The target is a bacterial DUF2833 domain-containing protein.

Target sequence: MTLTYRSPTASDILHVAENMRQEDILEVAASHGHTPLQALAFAVTASDRSFAAMHDGSPVCIFGFSQHAEGIASVWLLGTDALVAPTFCRTFLREARRISDEWSATFGTIFNFVDVHAVTTRRWLGWLGFRESGVESAYGFAKTPFVRVTKTPCATP

Starting binder sequence: SPKFKTPEEQEEVNKELAKAYKDFGLTKRQTFIAEFALAYIVKKPGLSDDEIVNKIVALEPEADEKFEKLARKVVAALRKKFGDYRYDYFAP

Computed backbone of the complex, before any changes:
């Protein structure tokens, strides 16, 4: 299985919006009051760069980053149900670890906020080397708890 | 002056847009253009209509004159209706 990456097109964005996995749907509704398409539109518009991860001609997720200052960038990902498929999730996590290692090496601290109830997402981030560093008890649009996650560069061998 | 001051006001705008999309039977493409136009108007208030249209067209590899004209109409309409709106409340 291979992933390829490109700047997201309208069809990539619509596909992910229409097929978004439930944890992400619930998270963007809680954090911003967004529908899936709104969340993608605002995330892509706000990002320094965005990408579609492509598998067999279909996007499995849209993701990106914004650098806020020297040494710190936010990162985000909104994905389809393909990410949770047992036959694919290991490939996804391996690629996500490679990319997040690269981005943390480039930007320093990379971070986001994750709904406390997004248990699959929090498990993935732990495996990727993100640390949970605090809880915002009344976060965002819905004033619900979100956990801050951060990752910093790995020590060199 | 900004109209979007609270999450409740943002939720009401989102409901009005979603209802309008469903009531008018907008195509996926029309909906895509509308959401990106709104996002650019709100998040990048310094961009002109032409700049927003160019950014939307760049997202569509198969954009033609018909697509560009539709984007221009949608951007102008949303600017007229929501150009003073700002998302004051975005969770970090």
């Amino acid at each position: 299985m291979t992933l390829t990456y490109r700047s997201p097109t309208a069809s990539d964005i619509l596909h992910v919006a229409e097929n978004m996995r439930q944890e992400d749907i619930l998270e963007v509704a809680a954090s911003h009051g967004h529908t899936p398409l709104q969340a993608l539109a605002f995330a892509v518009t706000a990002s320094d760069r965005s990408f579609a991860a492509m598998h067999d001609g279909s996007p499995v997720c849209i993701f990106g980053f914004s650098q806020h200052a020297e040494g710190i960038a936010s990162v985000w990902l909104l994905g389809t149900d393909a990410l949770v498929a047992p036959t694919f999730c290991r490939t996804f996590l391996r690629e996500a670890r490679r990319i997040s290692d690269e981005w943390s090496a480039t930007f320093g601290t990379i971070f986001n906020f994750v709904d406390v109830h997004a248990v699959t997402t929090r498990r993935w981030l732990g495996w990727l080397g993100f640390r949970e560093s605090g809880v915002e008890s009344a976060y965002g649009f819905a004033k619900t708890p979100f956990v801050r996650v951060t990752k910093t560069p790995c020590a060199t061998p | 002056s900004p109209k979007f001051k609270t999450p409740e006001e943002q939720e009401e705008v989102n409901k009005e847009l979603a209802k309008a999309y469903k009531d008018f039977g907008l195509t996926k493409r029309q909906t895509f253009i509308a959401e990106f136009a709104l996002a650019y108007i709100v998040k990048k208030p310094g961009l002109s209509d032409d700049e927003i249209v160019n950014k939307i067209v760049a997202l569509e590899p198969e954009a033609d004159e018909k697509f560009e004209k539709l984007a221009r109409k949608v951007v102008a309409a949303l600017r007229k209706k929501f150009g003073d709106y700002r998302y004051d409340y975005f969770a970090p």

All structures and outcomes described here are computed predictions, and none has been measured.

## Design 1: F90Y/P92I

In the binder's C-terminal loop, F90 rests on target H32 and P92 grazes target Y139. Predicted binding is unchanged, so the starting binder remains the incumbent. Y90 only brushes target H68, and I92 target F113, suggesting that neither finds a snug site.

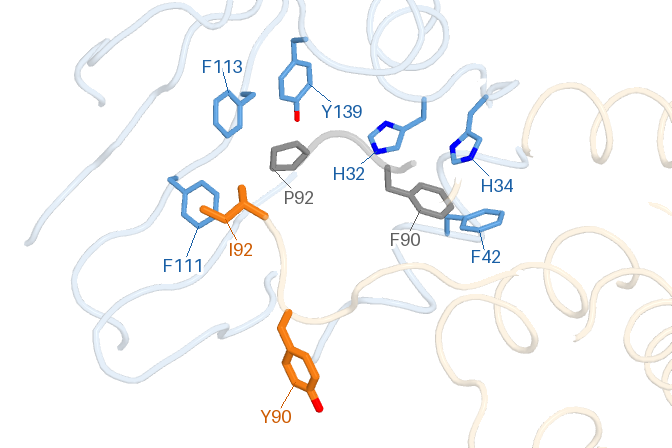
F90Y/P92I near target H32, F113 and Y139, with old side chains gray, new ones orange and target residues blue. Dashes in these pictures mark polar contacts in a single prediction; the text follows the consensus of the predictions, so the two can differ.

## Design 2: N14L/Y89Q

Binder N14, in helix 1, hydrogen-bonds to target Q38 and the G33 backbone, while loop residue Y89 has no steady partner. The modelled interface holds level, and neither mutation is kept. Leucine cannot make those side-chain bonds, but binder E35 now bonds to target Q38 and the tail gains packing, which may compensate.

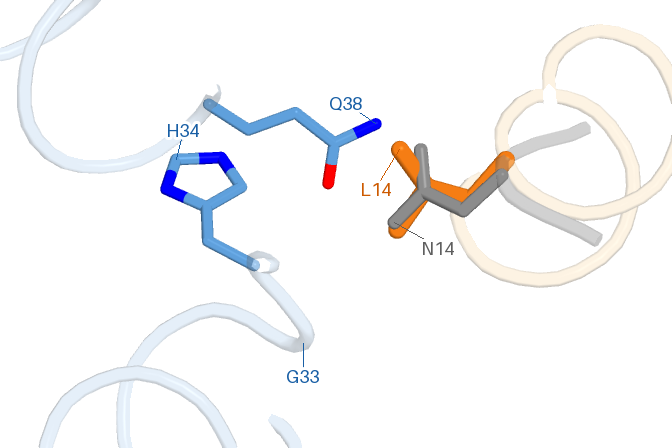
N14L beside target G33, H34 and Q38.

## Design 3: F4L/K43S

Binder F4, in the N-terminal loop, makes no lasting contact, and K43, in helix 2, lies against target F42. Predicted binding is improved, making this the incumbent. L4 stays free and S43 skims target F42 and T45, while binder Y87 gains target H34 and binder Y89 gains target H32 and A43. The shorter serine may make room for the tail, though neither mutation is tested alone.

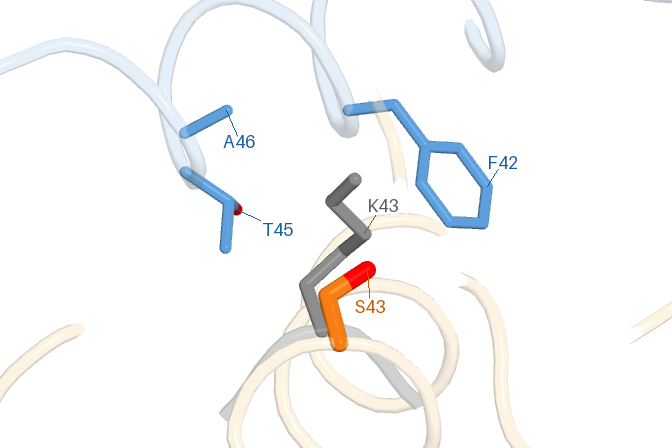
K43S with target F42, T45 and A46.

## Design 4: A39G/Y89K

Binder A39, in helix 2, sits against target A41, F42 and T45. Binder Y89 covers target H32, H34, F42, A43 and A46. The modelled interface improves, and both mutations carry forward. G39 and K89 form backbone hydrogen bonds to target T45 and H32 respectively, and binder F36 and S43 gain packing on target T45 and A46. Removing the methyl group may let helix 2 settle closer, but K89 could also be responsible.

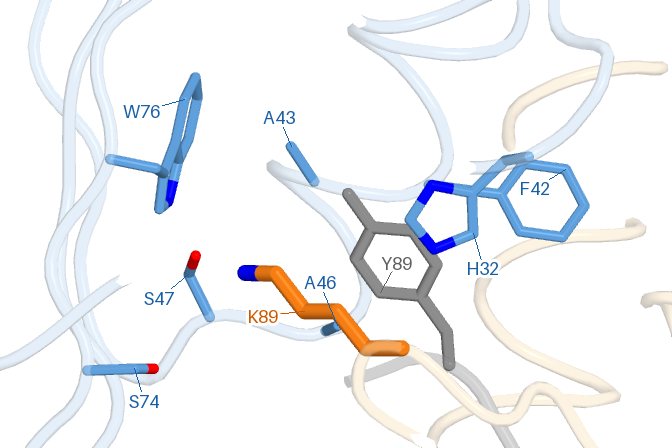
Y89K among target H32, F42, A43 and A46.

## Design 5: T6W/F36M

Binder loop residue T6 brushes target F141, while F36, in helix 2, nestles against target I13, A41, V44 and T45. Predicted binding is reduced, and design 4 stands. The pose shifts, W6 finds no steady partner, and M36 keeps the same neighbours. Flexible methionine may fill this largely hydrophobic patch less well than a ring, although the contacts do not settle the cause.

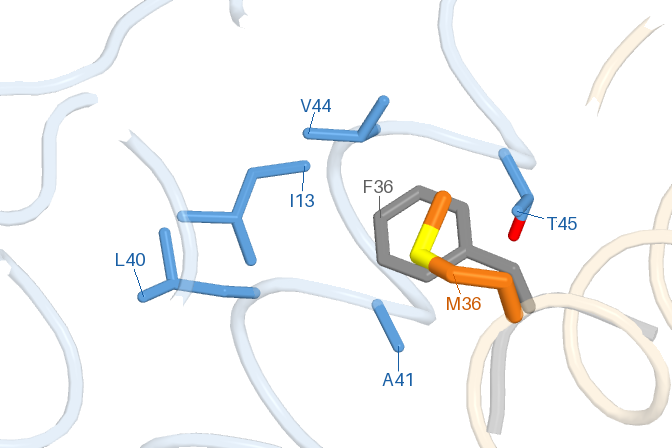
F36M against target I13, A41, V44 and T45.

## Design 6: F32H/L59E

Binder F32, in helix 2, lies on target A10 and L14. Binder L59, in helix 3, shares a backbone hydrogen bond with target A10. The modelled interface deteriorates sharply, and the pair is dropped. Both new residues keep those contacts, but the binder shifts and its G39 and K89 lose their hydrogen bonds. Polar and charged groups probably suit this nonpolar surface poorly.

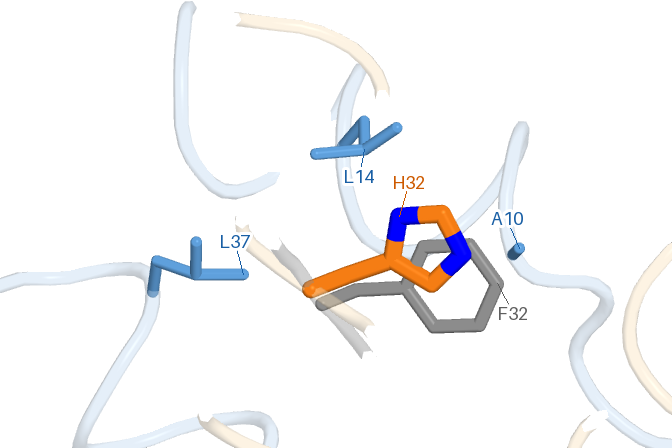
F32H beside target A10, L14 and L37.

## Design 7: V42L/F90M

Binder V42, in helix 2, lightly touches target F42, and binder F90 now rests on target strand residues H68, S74 and F113. With these mutations, predicted binding is reduced. In the shifted pose, L42 has no stable contact and M90 merely grazes target H32 and F42. Losing the ring's fit against the strands is a plausible cause.

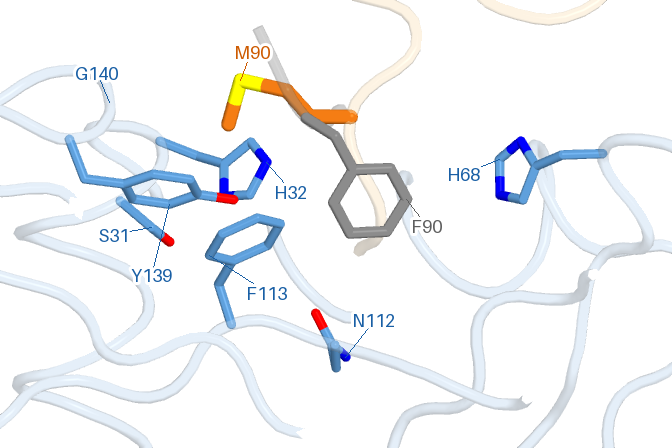
F90M near target H32, H68 and F113.

## Design 8: K3R/A91P

In the binder's terminal loops, K3 has no regular partner and A91 skims target Y139 and G140. Predicted binding is unchanged, leaving design 4 the incumbent. R3 stays free, while P91 meets target S74 and N112 and bonds through its backbone to target H32. Binder K89 and F90 give up contacts with that same H32 and S74, so gains and losses may cancel.

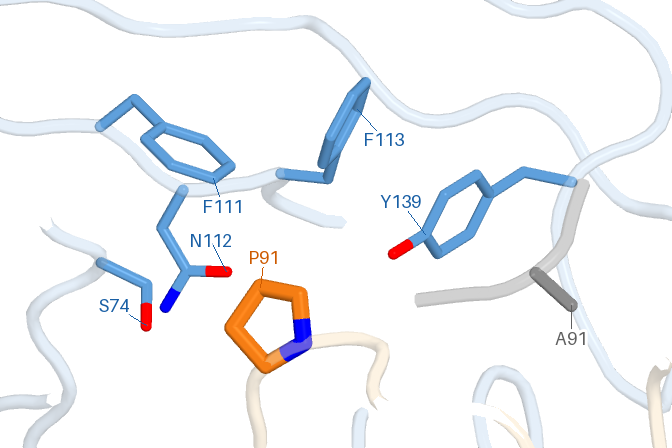
A91P near target S74 and N112, with the old binder overlaid on the new pose.

## Design 9: Y87F/D88L

In the binder's tail, Y87 hydrogen-bonds to target H32 and lies against H32, H34 and F42. Its neighbour D88 just reaches target H32. Predicted binding is greatly reduced. Neither new residue holds the target, and binder K89 loses its backbone bond. The tyrosine hydroxyl may position the loop, though replacing the charged aspartate could also disturb it.

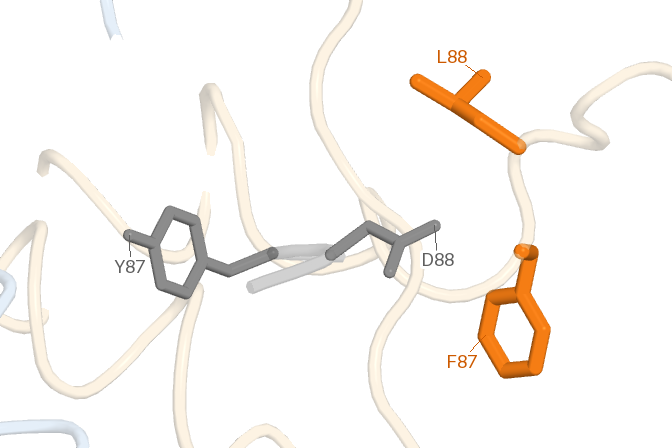
Y87F/D88L with the old binder overlaid on the new pose and no target residue near enough to draw.

## Design 10: F32D/V42S

Along helix 2, binder F32 covers target A10 and L14, and binder V42 brushes target F42. The modelled interface deteriorates severely. D32 sits against target L14 and L37, S42 loses touch, and binder F36 slips off target V44. Placing a carboxylate between leucines is probably costly, in keeping with the result for histidine here.

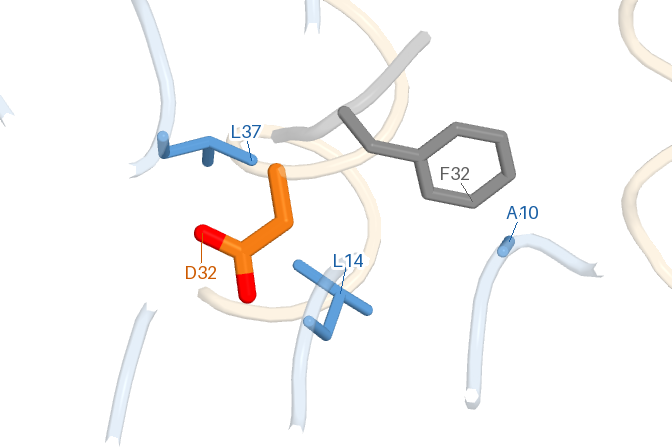
F32D with target A10, L14 and L37.

## Design 11: L17V/F90A

Binder L17, in helix 1, grazes target Q38, while binder F90 leans on target H68, S74 and F113. Predicted binding is much reduced against design 4. V17 keeps its light contact, but the pose moves and A90 only skims target H32, F42 and H68. A methyl group seems too small to stand in for the ring.

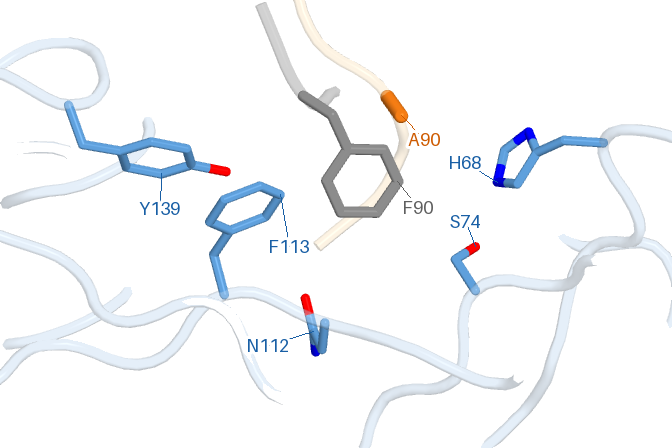
F90A near target H68, S74 and F113.

## Design 12: S43M/Y87L

Binder S43 abuts target A46, and binder Y87 bonds to target H32 while resting on H32, H34 and F42. The modelled interface deteriorates. M43 spreads across target F42, T45 and A46, yet the pose shifts and L87 disengages. Losing the tyrosine may outweigh the added packing, or a long side chain at 43 may crowd the tail.

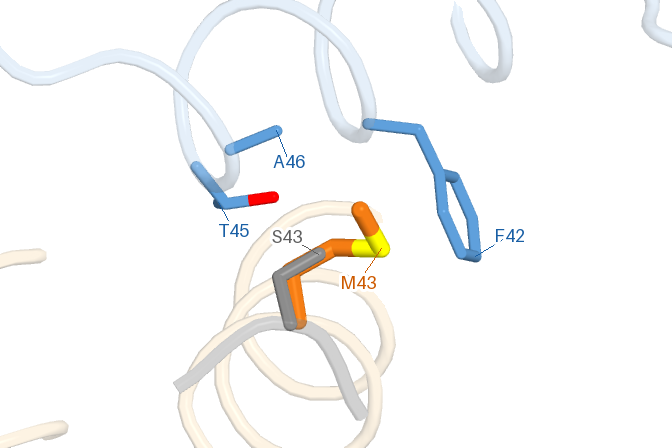
S43M against target F42, T45 and A46.

## Design 13: Q10R/F90K

Binder Q10, in helix 1, contacts target F141, and binder F90 occupies its site on target H68, S74 and F113. Predicted binding is strongly reduced, so design 4 stays. R10 hydrogen-bonds to target H34 in a shifted pose, while K90 makes only glancing contact with target H32, F42 and Y139. A flexible, charged side chain appears a poor substitute for aromatic packing.

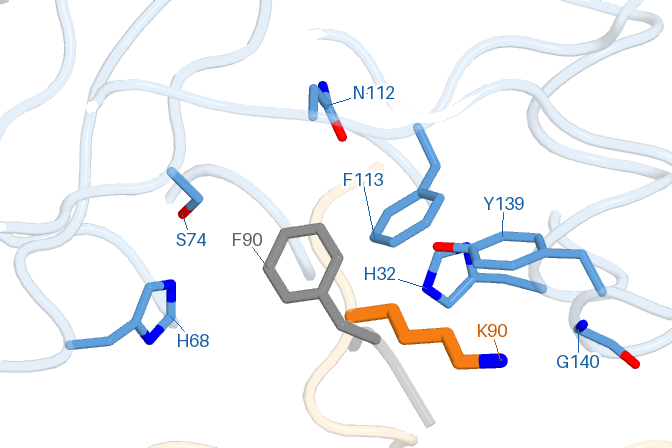
F90K near target H32, H68, F113 and Y139.

## Design 14: K5F/R29G

Binder loop residue K5 brushes target F141, and R29, in helix 2, hydrogen-bonds to target S11. The modelled interface improves, and this becomes the incumbent. F5 settles on target F42, G29 grazes target L14, and binder L4 now engages target H32, G140 and F141. Hydrophobic packing by the N-terminal loop probably outweighs the lost bond, though the two mutations cannot be separated.

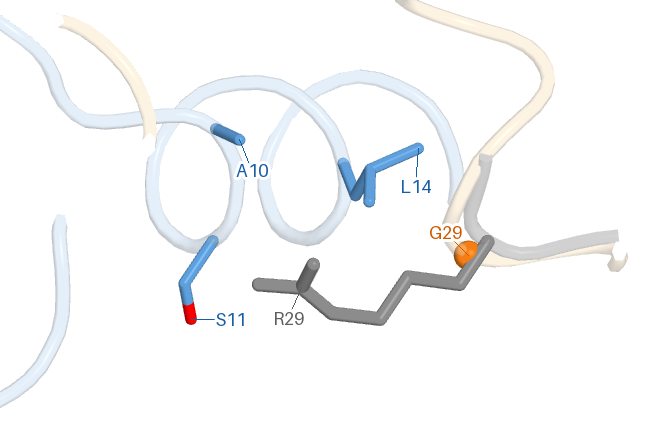
R29G beside target A10, S11 and L14.

## Design 15: F5M/F90N

Binder F5 rests on target F42, and binder F90 on target H68, S74, F111 and F113. Relative to design 14, predicted binding is reduced. M5 keeps its partner, but N90 has no steady contact and binder L4 leaves target F141. The small polar asparagine is the likelier cause, since it gives up the packing on the strands.

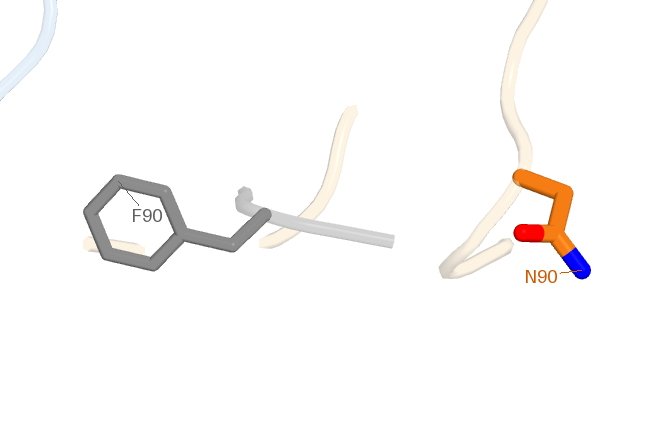
F90N with the old binder overlaid on the new pose and no target residue within drawing range.

## Design 16: F5Y/E35K

Binder F5 contacts target F42, while E35, in helix 2, lies along target L37. The modelled interface deteriorates, and the incumbent stays. K35 reaches target L37 and Q38, but Y5 disengages and binder L4 loses its packing. The added hydroxyl may unseat the loop, although the charge reversal could contribute.

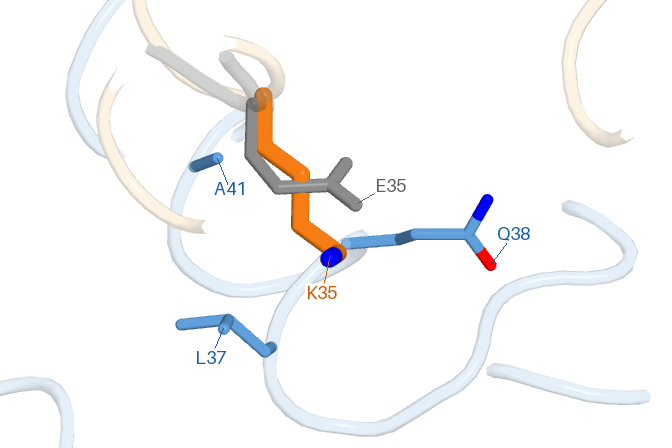
E35K with target L37, Q38 and A41.

## What the predictions favor

Design 14 is the best overall. It carries F4L/K5F/R29G/A39G/K43S/Y89K, its interface is confidently modelled, and predicted binding is greatly improved over the start.

Final binder sequence: SPKLFTPEEQEEVNKELAKAYKDFGLTKGQTFIAEFALGYIVSKPGLSDDEIVNKIVALEPEADEKFEKLARKVVAALRKKFGDYRYDKFAP

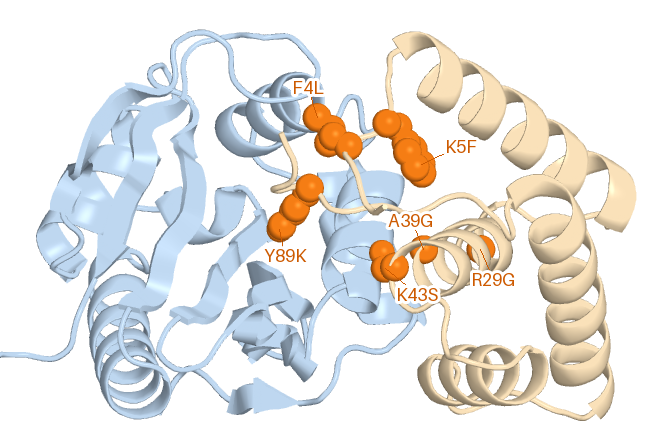
The final complex, with the target pale blue, the binder pale orange and side chains that differ from the start as orange spheres.

Because mutations come in pairs, preferences at single positions are inferences. The predictions favor a hydrophobic face on binder helix 2, with F32 on target A10 and F36 on target I13, A41, V44 and T45. Small residues at binder 39 and 43 appear to suit the nearby target helix. Hydrogen bonds border this face, from binder N14 to target Q38, binder K44 to the target T45 and S47 backbones, and the binder L59 backbone to target A10. Of these, the N14 bond appears replaceable.

Both terminal loops also contribute. The models favor nonpolar binder L4 against target H32, G140 and F141, aromatic binder F5 and Y87 against target F42, and binder F90 on the strands bearing target H68, S74, F111 and F113. Tyrosine at 90 is tolerated in the starting binder, before F90 occupies that site.

The predictions argue against polar or charged residues at binder 32, non-aromatic residues at 90, and replacing Y87. With less evidence, they also disfavor methionine at 36 and tyrosine at 5.